# Antibody Fv variants against molybdopterin synthase catalytic subunit

Target, bacterial molybdopterin synthase catalytic subunit: MGEKDSFRSGTKEKGGKMDLSKMIQTVKQHPRYPKMGMIASHLGVVRETSLKGGTVTGIEIEFDEDAIKRIISNTKQKPGIVEVMIETSSGRLNVGDDIMAVVVGGDTREHVFPALIEAVDMIKREGASKSEIRN

Starting Fv, numbered sequentially along each chain: VH: QVQLQESGAGLVKPSETLSLTCGVAGGSINDYAWSWIRQPPGKGLEWIGEIDWYGQTNYNPSLKSRVTISVDTSKSQFSLKLSSVTAADTAVYYCARHGSYQEAGGALLYWGQGTLVTVSS VL: DIQMTQSPSILSASVGDRVTITCRASQSIDKFLAWYQQKPGKAPTLVIYDASNLHSGVPSRFSGTESGTEFTLTISSLQPDDFATYYCQQSDDYPFTFGQGTKLEIK

Structure prediction before any mutation:
Amino acid sequence: MGEKDSFRSGTKEKGGKMDLSKMIQTVKQHPRYPKMGMIASHLGVVRETSLKGGTVTGIEIEFDEDAIKRIISNTKQKPGIVEVMIETSSGRLNVGDDIMAVVVGGDTREHVFPALIEAVDMIKREGASKSEIRN
Amino acid sequence: QVQLQESGAGLVKPSETLSLTCGVAGGSINDYAWSWIRQPPGKGLEWIGEIDWYGQTNYNPSLKSRVTISVDTSKSQFSLKLSSVTAADTAVYYCARHGSYQEAGGALLYWGQGTLVTVSS
Amino acid sequence: DIQMTQSPSILSASVGDRVTITCRASQSIDKFLAWYQQKPGKAPTLVIYDASNLHSGVPSRFSGTESGTEFTLTISSLQPDDFATYYCQQSDDYPFTFGQGTKLEIK
């Protein structure tokens, strides 16, 4: 299964792992970078254990690019948020593989951390369909 | 070393769609924000809109969603479509790349040569 | 929209003159202001970014200053190559609006 070119609005990077350091460096190049007082990130990875119990060996996951774009747009409209960058990996993923990365740059931690949490929650709720793979 | 070149039809009939493509050489299209700007003959510059490095667009409200900007990363191109054109849309159209904050304060650093599009019956 | 009011519309001057061009923003734009030079039939080129920073390769006779919402481009000793149209542009908030332009003409 081939991957699309890496594109920061929800396309997975073909043949590679997510590069959170590169995502942060890209956000620091933002034209209005001086409005940022902080950058926070979330890296979701496949866990060995399910919240429903039992042992997980992988997942099958598909991300909805249009939903991801809407989540980015909505998150950027929140107070103090300057930039939001999201990358995702669709397909069959093994335990330990990167699932998604979310980077949020904004003025203060009181704005950035809640925005990051909500963006991640919205991705899981509205932006993805997932099934766990068990032995 | 970044080079931009606009291409597309130079004559468009009223009520039709203006369509332009900007070819990008000497840099990665995925790492920067890109804008379209226009200039009616003898008049000032008007910012049309941009597409940023993650594919989000921002458009000048004056163009009231007649504008679509898109990117094709496999071809290193980004495009402008302007629907329902009139004679008021006659202008030289430029594509441009924003510099990073560190490079140029986010200003429009690299510009194409511009292409005249005339809207005439 | 943030409106950028540029003055004068036309400025006539001689080689060697000191000239100033003013751009006023309708609200605070911090330092997110650029100046461009445009010669007939050519694309604009960047002169000043971040209100006061000289772009690489621009002669030191160009300078930019700010006071509140007023931004000034100054050319300290006008040269023949400086006759052009100048535009300011803000990049603080969308849409990224330009001033109306100032045509700097030889007297």

None of these binders was made or assayed; all structures and binding outcomes are predictions.

## 1. VH Y101W

VH Y101, in CDR-H3, lay against target P31, Y33 and P34 and shared a backbone hydrogen bond with target Q29. With Y101W, predicted binding came out weaker than for the starting baseline. No reliable pose emerged; the larger indole may have fitted poorly between the prolines.

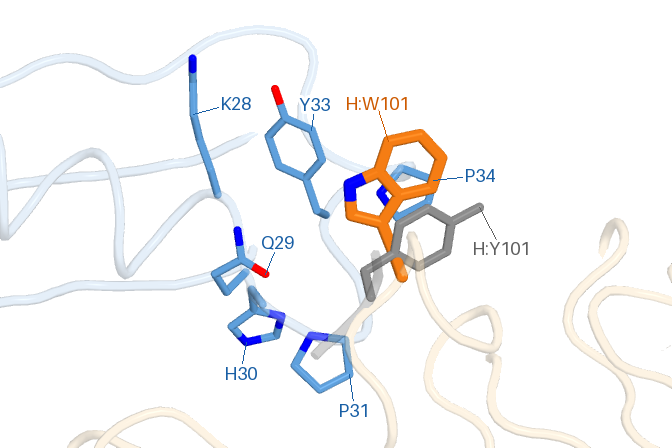
VH Y101W, old side chain gray and new orange, with target K28, Q29, H30, P31, Y33 and P34 in blue. These views use one predicted model apiece and draw its polar contacts as dashes; the description keeps to bonds found in a majority of the models.

## 2. VH Y32W/S100D and VL F32V

VH Y32 had no stable contact, VH S100 touched target Q29, and VL F32 covered target R32, P34 and K35. The bottom line on these edits was poorer predicted binding. The candidate could not be placed reliably. Valine may have covered less surface than the ring, but no edit was tested alone.

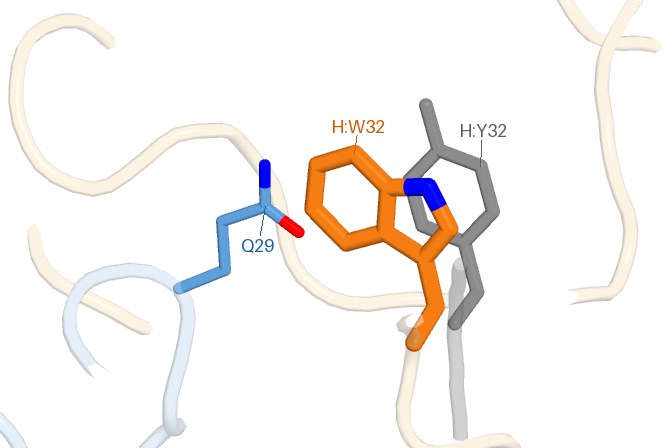
VH Y32W with target Q29.

## 3. VH Y101L

Leucine replaced the VH Y101 ring that rested on target P31, Y33 and P34. All told, the Y101L candidate was predicted to bind more weakly. Its pose was uncertain. Since tryptophan had also fallen short, this site probably needed tyrosine's particular shape or chemistry more than general hydrophobicity.

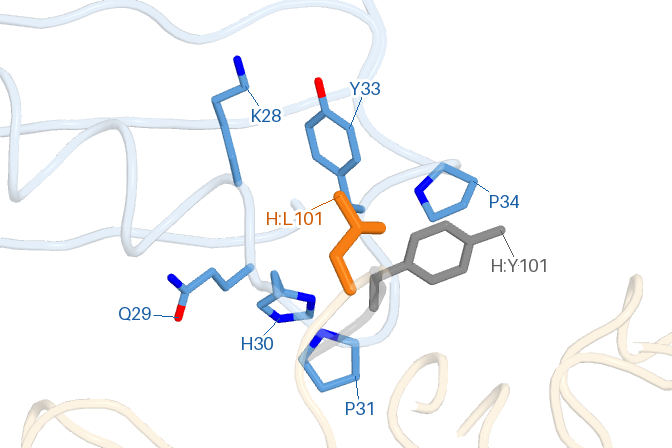
VH Y101L with target K28, Q29, H30, P31, Y33 and P34.

## 4. VH D31N

VH D31, in CDR-H1, made no lasting contact with the target. By the model's reckoning, the D31N candidate was a stronger binder, and it became the baseline. VH N31 settled against target T26. A neutral amide is generally cheaper to shield from water than a carboxylate, which may explain the gain.

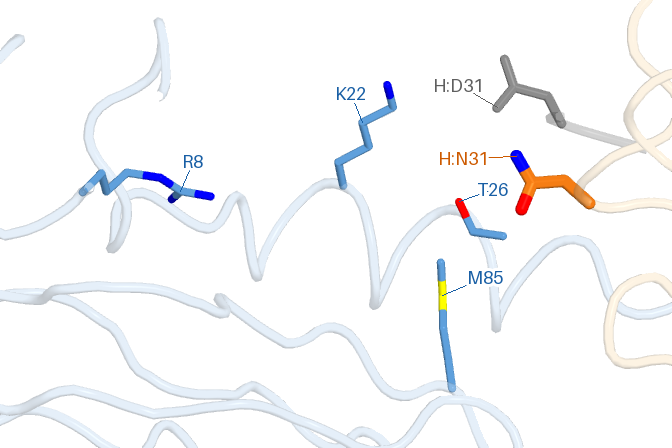
VH D31N with target R8, K22, T26 and M85.

## 5. VH Y54R/Q102P

VH Y54, in CDR-H2, touched target I72 and M85 and hydrogen-bonded to the target I86 backbone. VH Q102 hydrogen-bonded to the target K28 backbone. Y54R/Q102P improved predicted binding, and both edits were carried forward.

VH R54 formed a salt bridge with target E83 and a hydrogen bond to the target V84 backbone, although it sat near the positive target K76. VH P102 held no contact, and VH D52 lost its salt bridge to target K76. The arginine's new bonds plausibly outweighed these costs.

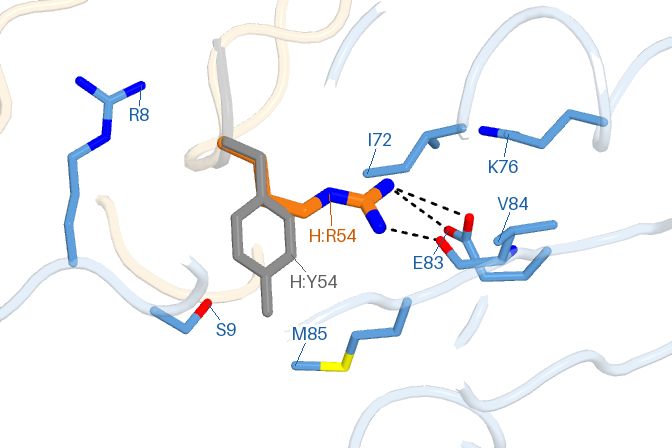
VH Y54R with target I72, K76, E83, V84 and M85.

## 6. VH R54Y

This edit returned tyrosine to the position where VH R54 engaged target E83 and V84. With that change made, binding was expected to be far poorer. VH Y54 merely leaned on target E83, and VH D52 now lay near that same acid. In this background, arginine's charge pairing seemed to matter greatly, and the baseline kept it.

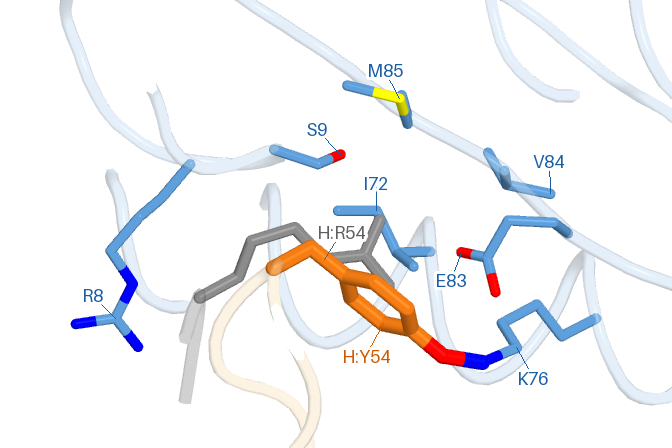
VH R54Y with target I72, K76, E83, V84 and M85.

## 7. VH Q56Y/Y101G/G106L

VH Q56 hydrogen-bonded to the target K69 backbone and touched target I72. VH Y101 engaged target Q29, Y33 and P34, while VH G106 grazed target P31. With these edits, computed binding came out far weaker than for the baseline. No dependable pose was found. Losing the VH Y101 ring was a plausible cause, though either enlarged side chain could also have crowded the interface.

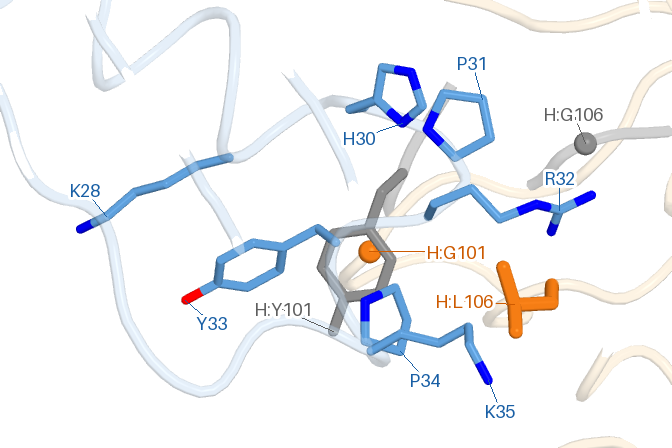
VH Y101G/G106L with target K28, H30, P31, R32, Y33, P34 and K35.

## 8. VH W53K/R54S and VL F32Y

VH W53 rested on target T26, VH R54 bonded to target E83 and V84, and VL F32 contacted target R32, P34 and K35. The net result was much poorer predicted binding. The model settled on no clear pose. Serine could not have kept the salt bridge, but its share of the loss remained unknown.

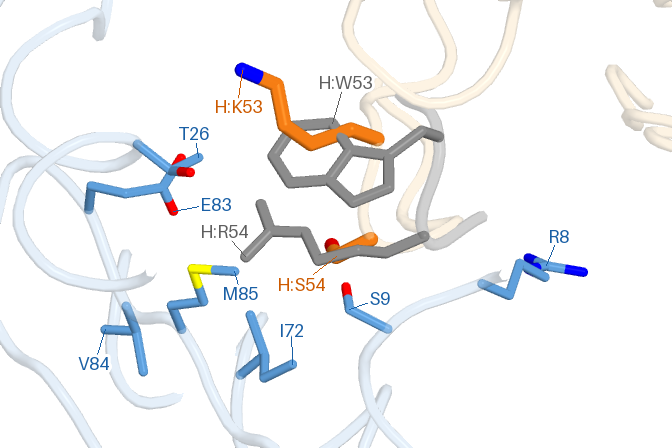
VH W53K/R54S with target T26, I72, E83, V84 and M85.

## 9. VH N30Y/A33Y/R54Y

VH N30 and A33, in CDR-H1, had no persistent contacts, while VH R54 paired with target E83 and the target V84 backbone. All told, this candidate was predicted to bind more strongly, and it became the baseline.

The pose shifted. VH Y33 hydrogen-bonded to target H30, K76 and E83 and pressed against target H30 and P31. VH Y30 touched and hydrogen-bonded to target K12, and VH Y54 regained target I72, M85 and I86. Salt bridges formed from VH E50 to target R32 and from VH D52 to target K76, while some contacts lapsed, including VH W53 with target T26.

R54Y alone had been strongly unfavorable, so the CDR-H1 edits evidently compensated. VH Y33 may have taken over arginine's role at target E83, though its effect was not separated from that of VH Y30.

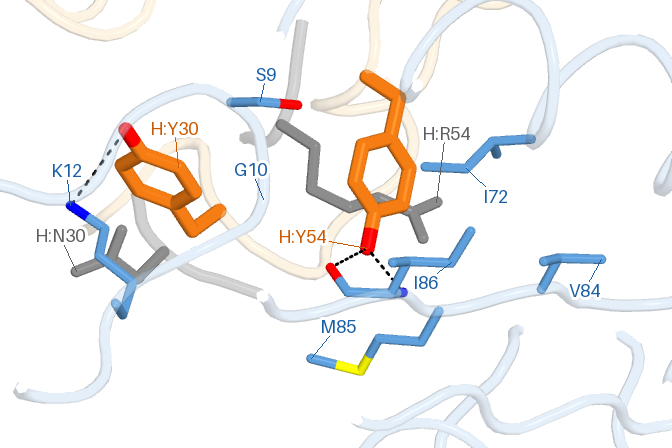
VH N30Y/R54Y with target S9, G10, K12, I72, V84, M85 and I86.

## 10. VH N31D/W53F/Y101L

VH N31 touched target T26, VH W53 brushed target G10 and E83, and VH Y101 engaged target Q29, Y33 and P34. By the model's reckoning, this candidate was a far weaker binder than the baseline. It had no trustworthy pose. Earlier single edits had disfavored both VH D31 and VH L101, so their penalties may have combined.

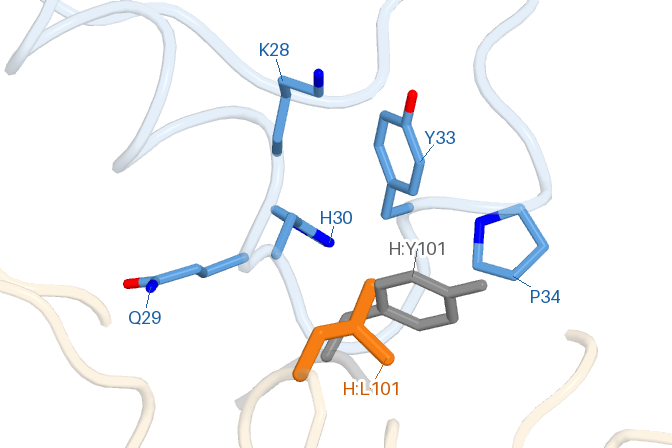
VH Y101L with target K28, Q29, H30, Y33 and P34.

## 11. VH D52L/Y101F

VH D52 formed a salt bridge with target K76 while lying near target E83, and VH Y101 sat against target Q29, Y33 and P34. D52L/Y101F sharply weakened predicted binding. The pose was unresolved. Leucine removed the charge partner for target K76 and phenylalanine removed a hydroxyl; either loss could have mattered.

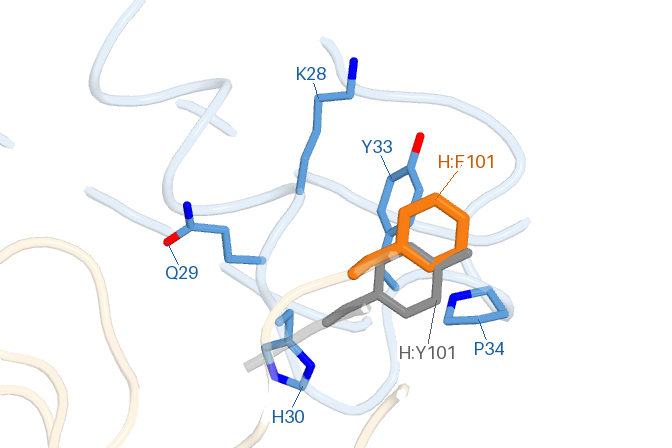
VH Y101F with target K28, Q29, H30, Y33 and P34.

## 12. VH H98W and VL F96E

VH H98 contacted target P31, and VL F96, in CDR-L3, lay against target R32. With both edits made, binding was expected to be poorer.

In a shifted pose, VH W98 still touched target P31. VL E96 formed a salt bridge with target R32, but VH E50 lost its own. The candidate may thus have given up an aromatic contact only to exchange one salt bridge for another, though the bulkier tryptophan could also have contributed.

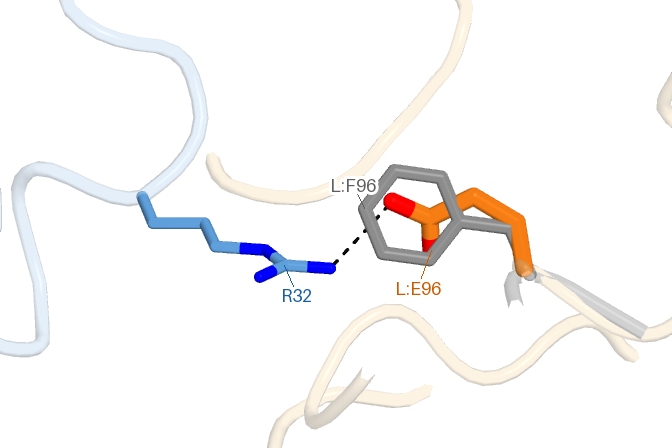
VL F96E with target R32.

## 13. VH P102Q

VH P102, in CDR-H3, had no sustained contact with the target. With P102Q, predicted binding came out stronger than for the baseline, and the edit was kept.

VH Q102 again hydrogen-bonded to the target K28 backbone. VH S100 regained target Q29, while VH Y101 traded its packing on target Q29 for P31 and added a backbone hydrogen bond with target H30. Glutamine probably helped both by supplying an amide and by freeing the loop from proline's constraint.

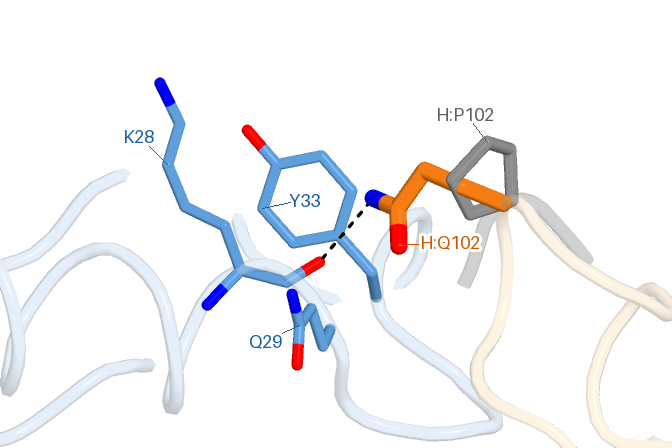
VH P102Q with target K28, Q29 and Y33.

## 14. VH I29V/S100T and VL Y94W

VH I29 had no regular contact, VH S100 touched target Q29, and VL Y94 hydrogen-bonded to target R32. All told, this candidate was predicted to bind about as well as the baseline, which stayed unchanged.

VH V29 remained uninvolved, and VH T100 kept the contact with target Q29. VL W94 only skimmed target R32, and VH Y101 lost its backbone bond with target H30. The lost bonds were perhaps minor, or offset by something the contacts did not show.

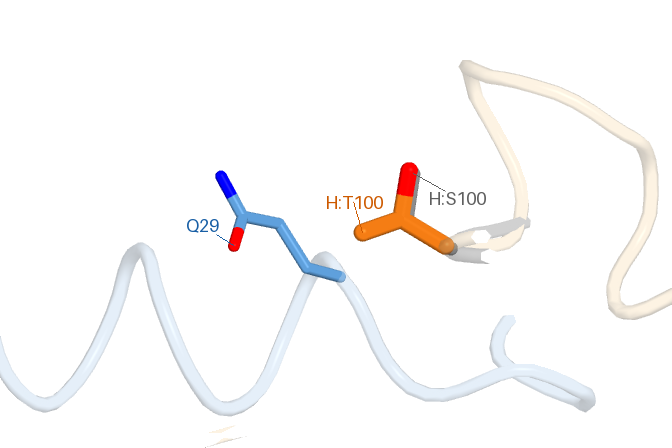
VH S100T with target Q29.

## 15. VH Y30W/E103F

VH Y30 by now only grazed target S9, and VH E103 had no stable contact. By the model's reckoning, the Y30W/E103F candidate was a weaker binder than the baseline.

VH W30 lay against target R8, S9 and G10, VH F103 reached target G2 and E3, and VH R97 gained a salt bridge to target E3. However, VH E50 lost its bridge to target R32, and VH Y101 lost its contacts with target H30 and P31. Contacts with the possibly mobile N-terminal stretch seemed a poor exchange for these central ones.

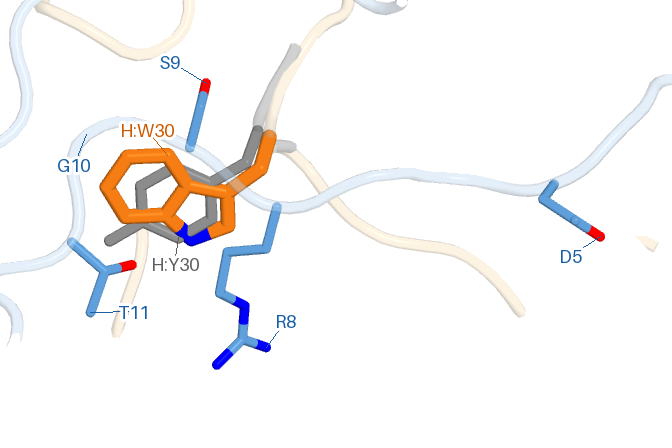
VH Y30W with target D5, R8, S9, G10 and T11.

## The final design and what the target favors

Candidate 13 ranked best overall: VH: QVQLQESGAGLVKPSETLSLTCGVAGGSIYNYYWSWIRQPPGKGLEWIGEIDWYGQTNYNPSLKSRVTISVDTSKSQFSLKLSSVTAADTAVYYCARHGSYQEAGGALLYWGQGTLVTVSS VL: DIQMTQSPSILSASVGDRVTITCRASQSIDKFLAWYQQKPGKAPTLVIYDASNLHSGVPSRFSGTESGTEFTLTISSLQPDDFATYYCQQSDDYPFTFGQGTKLEIK

It differed from the start by VH N30Y/D31N/A33Y, with VH Y54 and Q102 restored. Its predicted binding was far better than that of the start, and its interface was modelled with confidence.

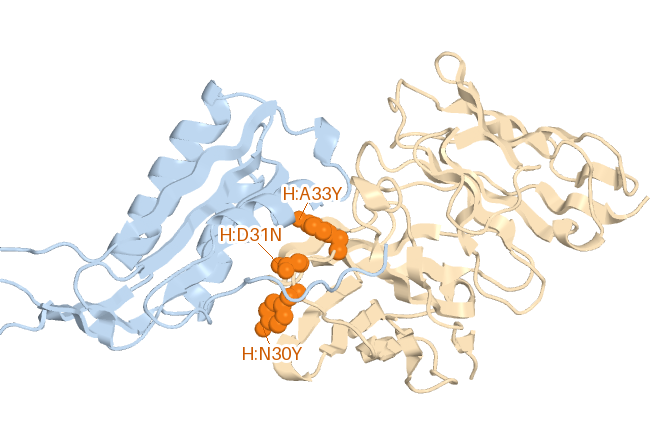
The final complex, target pale blue and binder pale orange, with side chains that differ from the start as orange spheres.

The predictions favored a binder built around target residues K28 to K35. Tyrosine at VH 101 covered the two prolines, glutamine at VH 102 bonded to the target backbone, and a small hydroxyl side chain suited VH 100. VL F32 and F96 supplied aromatic surfaces, while the acids VH E50 and VL D92 paired with target R32 and K35, respectively. Neutral asparagine was preferred at VH 31, beside target T26.

At target K76 and E83, the predictions favored polar partners: either arginine at VH 54 or, in the best design, VH Y33 with VH D52, leaving VH Y54 against target I72 and M85. They disfavored tryptophan or leucine at VH 101, aspartate at VH 31 and proline at VH 102. Less certainly, they argued against adding a second acid at target R32 or gaining peripheral aromatic contacts at the expense of central ones.